# Mutating a nanobody against a DUF4351 protein from Thiohalocapsa marina

The target was a DUF4351 domain-containing protein from Thiohalocapsa marina, possibly just one domain of it. The site comprised two helical stretches and the loop residues beside them.

Target sequence: MTGFVARFTEQGRQQGETHLVLRQLNRRLGSVPDAYRQRIESLLVEQIETLGEDLLDFTGPADLEAWLARH

Starting nanobody (VHH): QVQLVESGGGLAKPGGSLRLSCVATGTLSSFSKMGWYRQAPGKDRELVAEILFLGWINYADSVKGRFTISRDDAKNAVYLQMSDLKSEDTAVYYCNIHTYYRRGGDFIDNTYWGQGTRVTVSS

Every structure and every effect on binding described here came from computation rather than experiment. Residues are numbered sequentially along each chain, not by an antibody scheme.

In the starting model, the binder's CDR2 residues L52, F53, L54 and W56 covered a patch around target Y36, P61 and E65. From CDR3, Y100, R102 and F107 reached target A66, A69 and R70. Each candidate was made by mutating the best nanobody so far, called the parent, and was compared with it.

## F to W at position 107

Changing F to W at position 107 lowered predicted affinity. The parent's F107 rested against target A69 and R70, whereas the candidate could not be placed with confidence. The larger indole ring may have been hard to fit there.

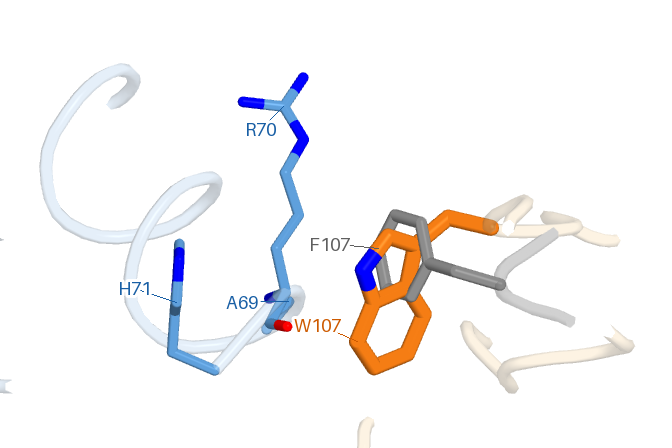
F to W at position 107, with the old side chain in gray, the new one in orange, and target A69, R70 and H71 in blue. Only one of the repeated predictions is pictured each time, with dashes for its possible hydrogen bonds; a bond that most other predictions lack is treated as absent in the text.

## F to H at position 53 and L to I at position 54

With F to H at position 53 and L to I at position 54, the candidate was expected to be a much weaker binder. Both original residues made backbone hydrogen bonds to target Y36, while F53 also met target E65 and L54 met target A35. No reliable pose emerged, and the two effects could not be separated.

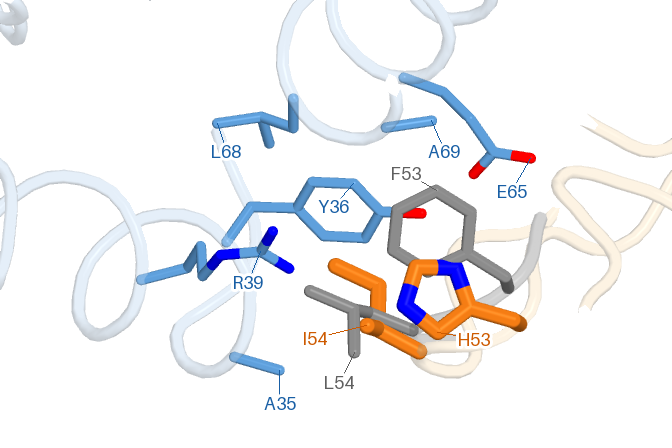
F to H at position 53 and L to I at position 54, overlaid on the parent's pose near target A35, Y36 and E65.

## N to S at position 58 and F to I at position 107

Pairing N to S at position 58 with F to I at position 107 left predicted affinity about the same. Position 58 lost its faint contact with target P61. Isoleucine met target R70 but not A69, and binder R102 lost its hydrogen bond to the R70 backbone. These losses were apparently cheap or offset, and the parent was kept.

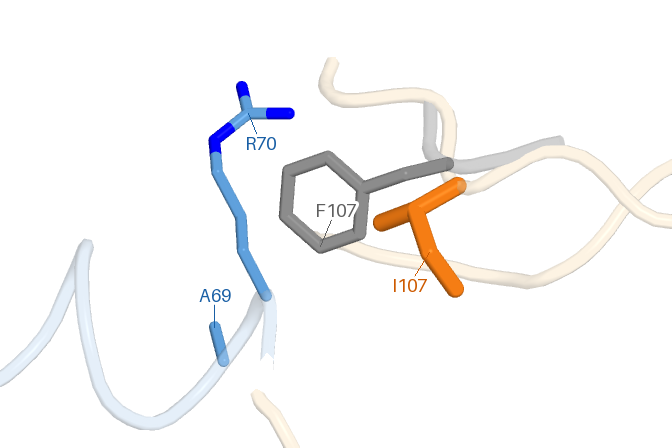
F to I at position 107, beside target A69 and R70.

## L to I at position 52

Predicted affinity was far lower after L to I at position 52. Leucine had lain against target P61 and E65, and the candidate found no convincing placement. Isoleucine is the same size but branches closer to the backbone, so shape probably mattered as well as hydrophobicity.

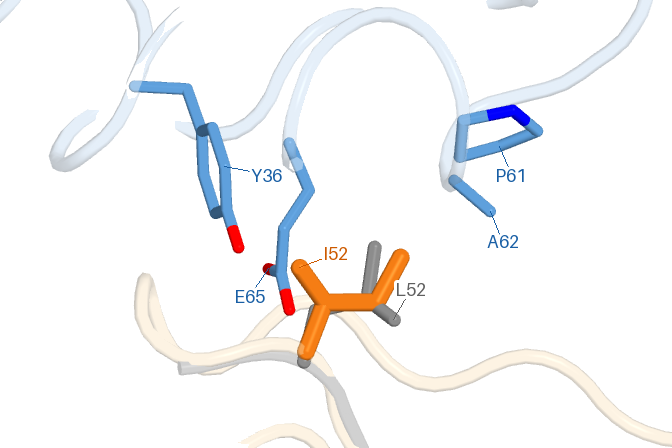
L to I at position 52, overlaid on the parent's pose near target P61 and E65.

## L to T at position 54 and F to G at position 107

L to T at position 54 together with F to G at position 107 gave a much weaker predicted binder. The old side chains had covered target A35 and Y36, and A69 and R70, respectively. Removing nonpolar surface from both loops may explain why the new pose was uncertain.

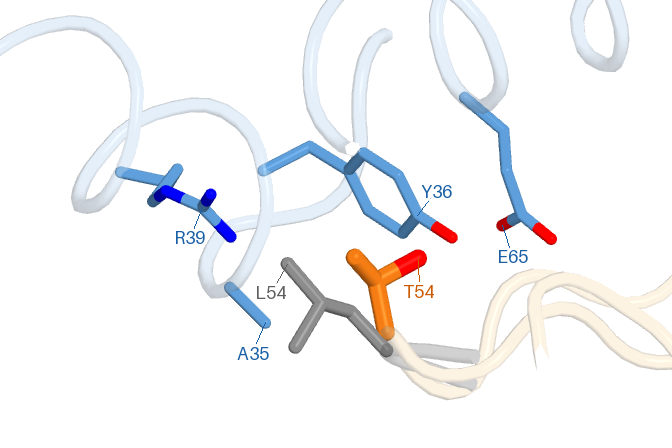
L to T at position 54, overlaid on the parent's pose near target A35 and Y36.

## N to T at position 58

The mutation N to T at position 58 raised predicted affinity, and this candidate became the parent. Both residues only grazed target P61, so the contacts did not explain the gain.

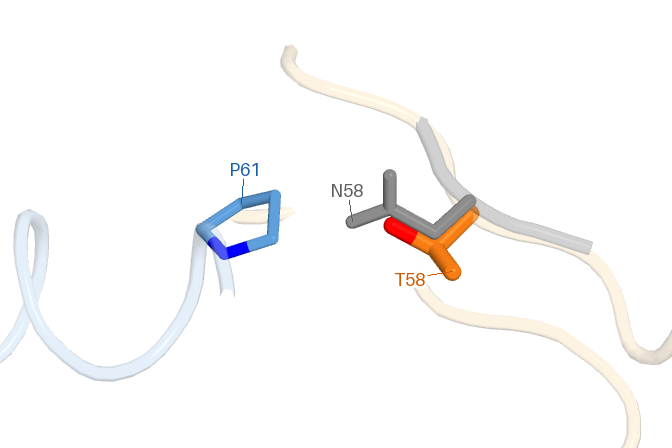
N to T at position 58, beside target P61.

## F to R at position 53 and F to Y at position 107

F to R at position 53 with F to Y at position 107 made little difference to predicted affinity, and neither was retained. In this parent, F53 lay against target E65 and made a backbone hydrogen bond to it; arginine made one to target Y36 instead. Tyrosine kept only the contact with target R70. Binder S32 newly met target E65, perhaps compensating.

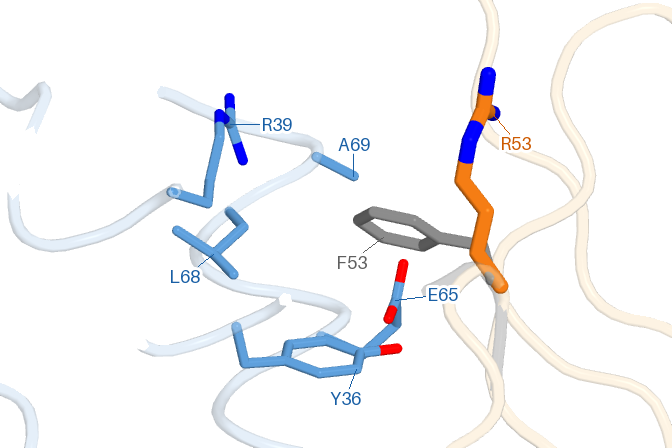
F to R at position 53, with target Y36, R39 and E65.

## F to W at position 53 and L to N at position 54

A far weaker binder was expected from F to W at position 53 plus L to N at position 54. The parent's residues had contacted target E65, A35, Y36 and R39, but the candidate had no dependable pose. Extra bulk at 53, a polar amide at 54, or both could have been responsible.

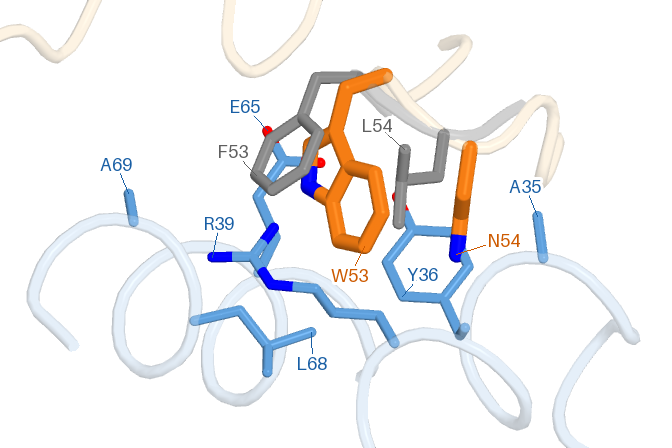
F to W at position 53 and L to N at position 54, overlaid on the parent's pose near target A35, Y36, R39 and E65.

## K to T at position 33

Predicted affinity held roughly steady with K to T at position 33, in CDR1, so the parent stayed. Lysine had brushed target A62 and E65, while threonine formed a hydrogen bond to E65. A new hydrogen bond need not help, since both partners must give up bonds to water.

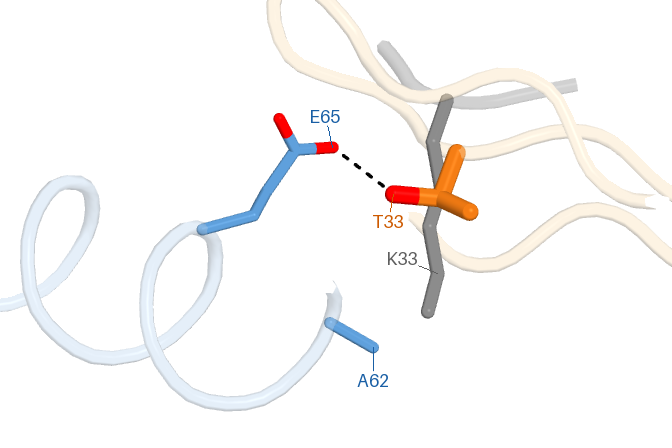
K to T at position 33, beside target A62 and E65.

## F to N at position 53 and G to Y at position 55

Combining F to N at position 53 with G to Y at position 55 sharply lowered predicted affinity. Binder F53 had engaged target E65, and G55 had lightly touched target Y36. The candidate could not be positioned reliably. Glycine permits tight turns, so tyrosine may have distorted the loop, although neither mutation was tested alone.

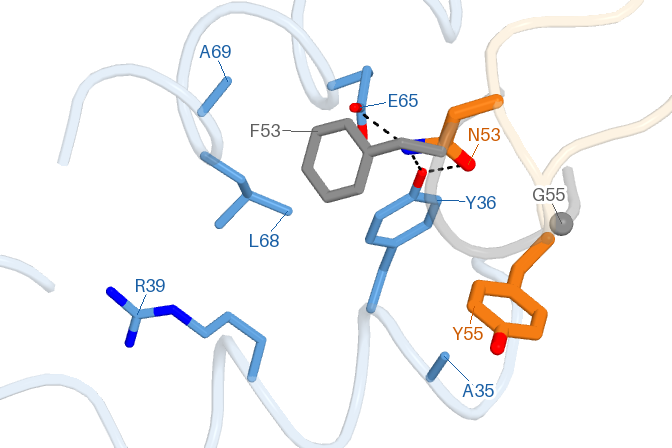
F to N at position 53 and G to Y at position 55, with target A35, Y36 and E65.

## K to T at position 33 and F to P at position 53

The candidate carrying K to T at position 33 and F to P at position 53 was expected to be a stronger binder, and both mutations were carried forward. Threonine only skimmed target E65, while proline sat against it without the former backbone hydrogen bond. Binder L52 gained contact with target Y36.

Because threonine alone had changed little in the same parent, the gain seemed to need proline, by itself or in partnership. Its ring restricts the backbone and may have held CDR2 in a suitable shape.

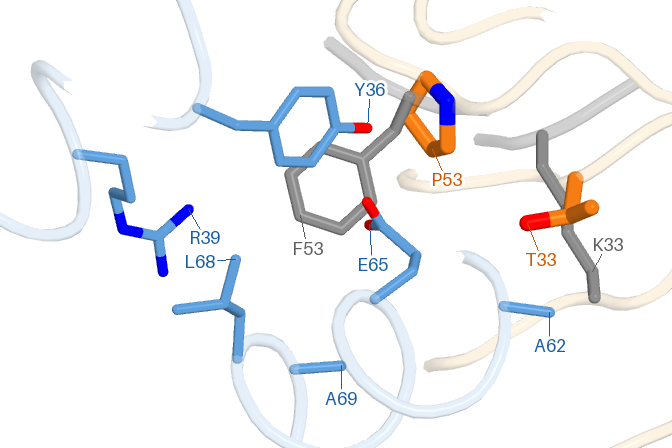
F to P at position 53 and K to T at position 33, with target Y36, A62 and E65.

## W to S at position 56

After W to S at position 56, predicted affinity was much lower. Tryptophan had spanned a hydrophobic patch of target L29, V32, P33, Y36 and P61. Small, polar serine presumably could not cover it, and no trustworthy pose was found.

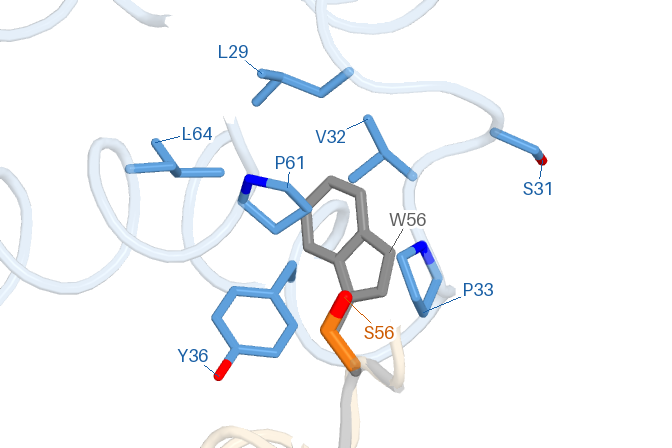
W to S at position 56, overlaid on the parent's pose near target L29, V32, P33, Y36 and P61.

## W to Y at position 56

W to Y at position 56 produced a far weaker predicted binder. Tryptophan's broad contact gave way to an uncertain placement. Taken with the serine result, this suggested that the patch needed the size and shape of indole, beyond simply an aromatic ring.

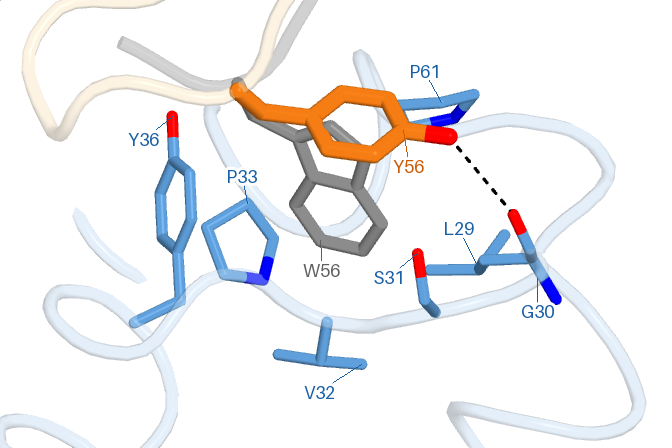
W to Y at position 56, with target L29, V32, P33, Y36 and P61.

## W to Y at position 56 and F to I at position 107

With W to Y at position 56 and F to I at position 107, predicted affinity fell steeply. The parent's rings had covered the hydrophobic patch and target A69 and R70; the candidate had no clear pose. Tyrosine alone had already caused a large drop, and isoleucine did not rescue it.

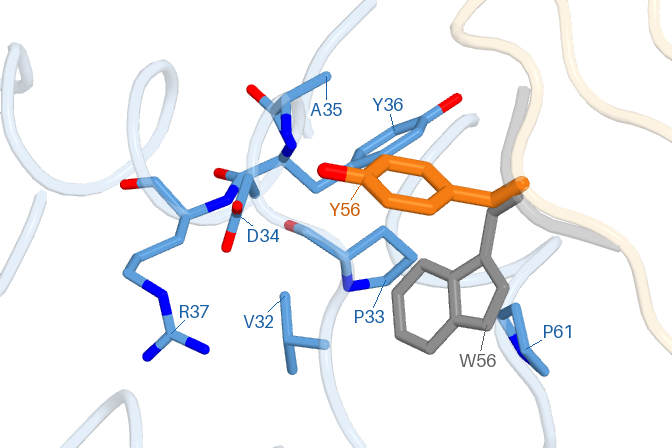
W to Y at position 56, overlaid on the parent's pose near target V32, P33, Y36 and P61.

## E to Y at position 50

The candidate with E to Y at position 50 was expected to bind about as well as the parent and was not adopted. Glutamate had scarcely reached target A62, whereas tyrosine lay against it and hydrogen-bonded to its backbone. The added contacts brought no evident benefit.

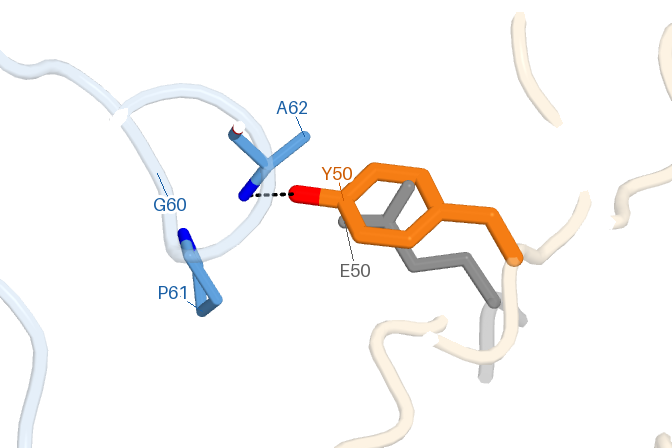
E to Y at position 50, beside target G60, P61 and A62.

## F to I at position 31

F to I at position 31 gave higher predicted affinity, making this the new parent. Phenylalanine had made marginal contact with target E65, and isoleucine had no consistent target contact. However, neighboring binder S32 gained a hydrogen bond to E65, so the benefit may have come indirectly, through a shift in CDR1.

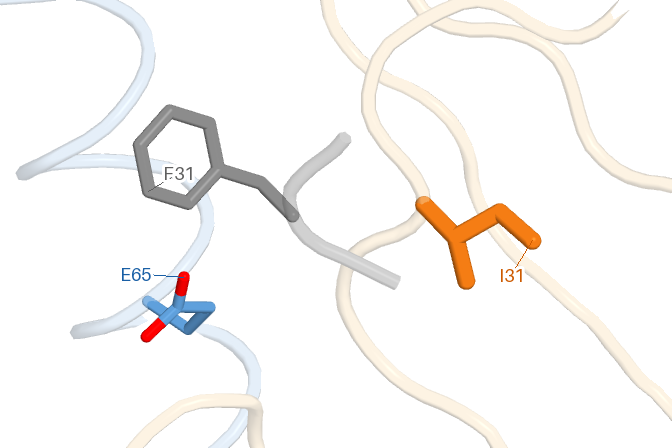
F to I at position 31, with target E65.

## P to N at position 53 and G to S at position 55

Introducing P to N at position 53 and G to S at position 55 made predicted affinity far lower. Proline had rested on target E65, with glycine just reaching target Y36, and the candidate's placement was unresolved. Both originals have unusual backbone preferences, so losing either might have reshaped CDR2.

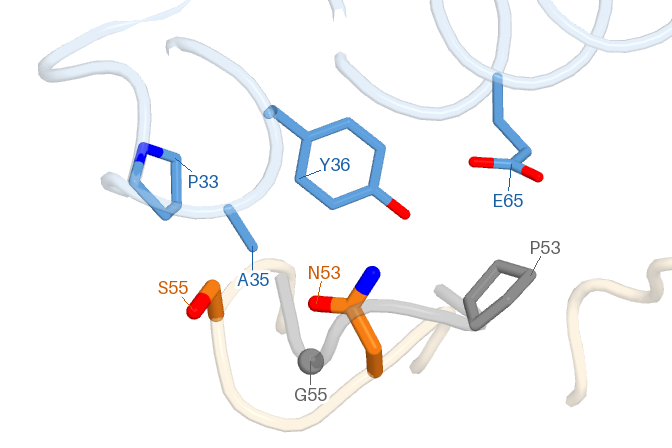
P to N at position 53 and G to S at position 55, overlaid on the parent's pose near target Y36 and E65.

## Y to R at position 100 and F to Y at position 107

Y to R at position 100 alongside F to Y at position 107 yielded a much weaker expected binder. Arginine still met target A66 and A69, and the new tyrosine kept target A69 and R70 while adding a hydrogen bond to the A69 backbone. Binder W56 also reached target L64.

However, binder S32 and R102 lost their hydrogen bonds to target E65 and the R70 backbone, respectively. Those losses, or a charge placed against two alanines, may have outweighed the gains.

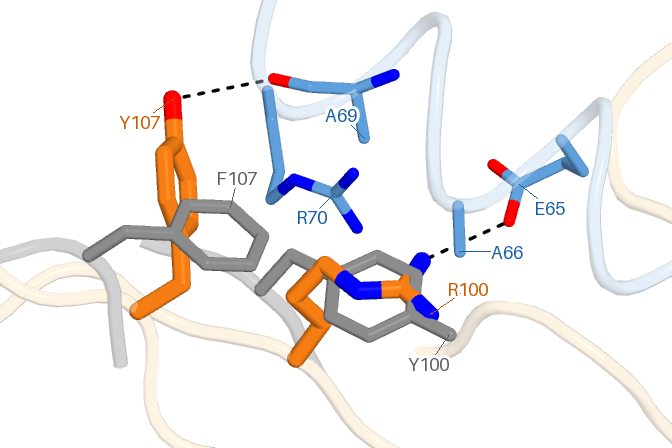
Y to R at position 100 and F to Y at position 107, with target E65, A66, A69 and R70.

## L to I at position 54

On its own, L to I at position 54 greatly lowered predicted affinity. Leucine had contacted target A35 and Y36, with a backbone hydrogen bond to Y36. Isoleucine met target P33 and Y36 and lacked that bond, suggesting that branching near the backbone displaced the loop.

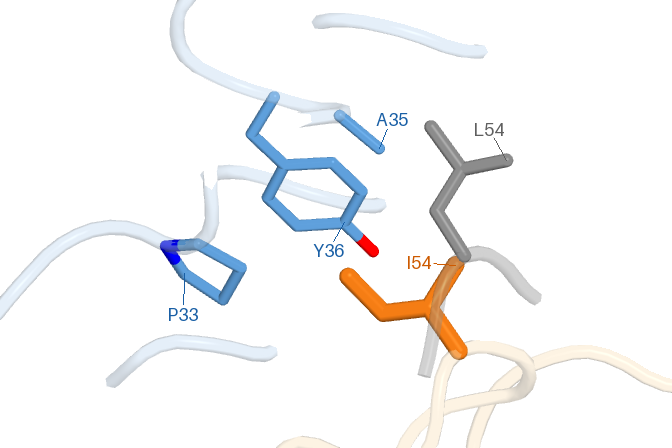
L to I at position 54, beside target P33, A35 and Y36.

## The final design

Best sequence overall: QVQLVESGGGLAKPGGSLRLSCVATGTLSSISTMGWYRQAPGKDRELVAEILPLGWITYADSVKGRFTISRDDAKNAVYLQMSDLKSEDTAVYYCNIHTYYRRGGDFIDNTYWGQGTRVTVSS

This design carried F to I at position 31, K to T at position 33, F to P at position 53 and N to T at position 58. Its predicted affinity was far higher than the starting nanobody's, although confidence in the modelled interface was only moderate.

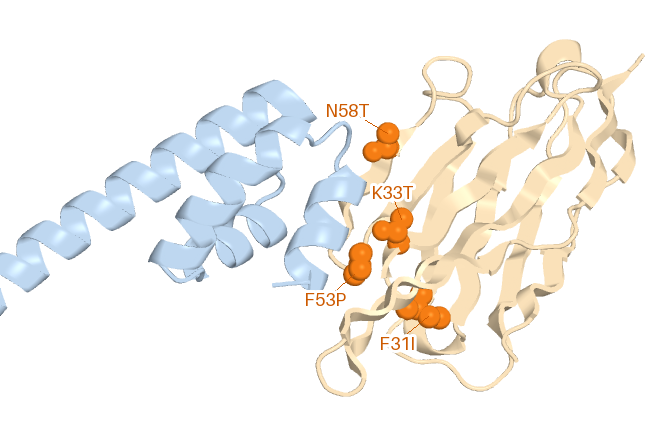
The final complex, with the target in pale blue, the binder in pale orange and side chains that differ from the start as orange spheres.

## What this target wants from a binder

The predictions favored a closely fitted, hydrophobic CDR2: W56 across the target patch of L29, V32, P33, Y36 and P61, L52 against target Y36, P61, A62 and E65, and L54 against target A35 and Y36 with its backbone hydrogen bond intact. In CDR3, they favored Y100 and F107 over target A66, A69 and R70, with R102 bonding to the R70 backbone.

Predicted gains came from around these anchors: threonine at 58, proline at 53 paired with threonine at 33, and isoleucine at 31, which came with a hydrogen bond from binder S32 to target E65.

The predictions argued against isoleucine at 52 or 54, serine or tyrosine at 56, and tryptophan at 107. Replacing binder G55 or Y100 also looked risky, though both were changed only alongside other mutations. Overall, they favored preserving the shape of the anchors over simply adding contacts.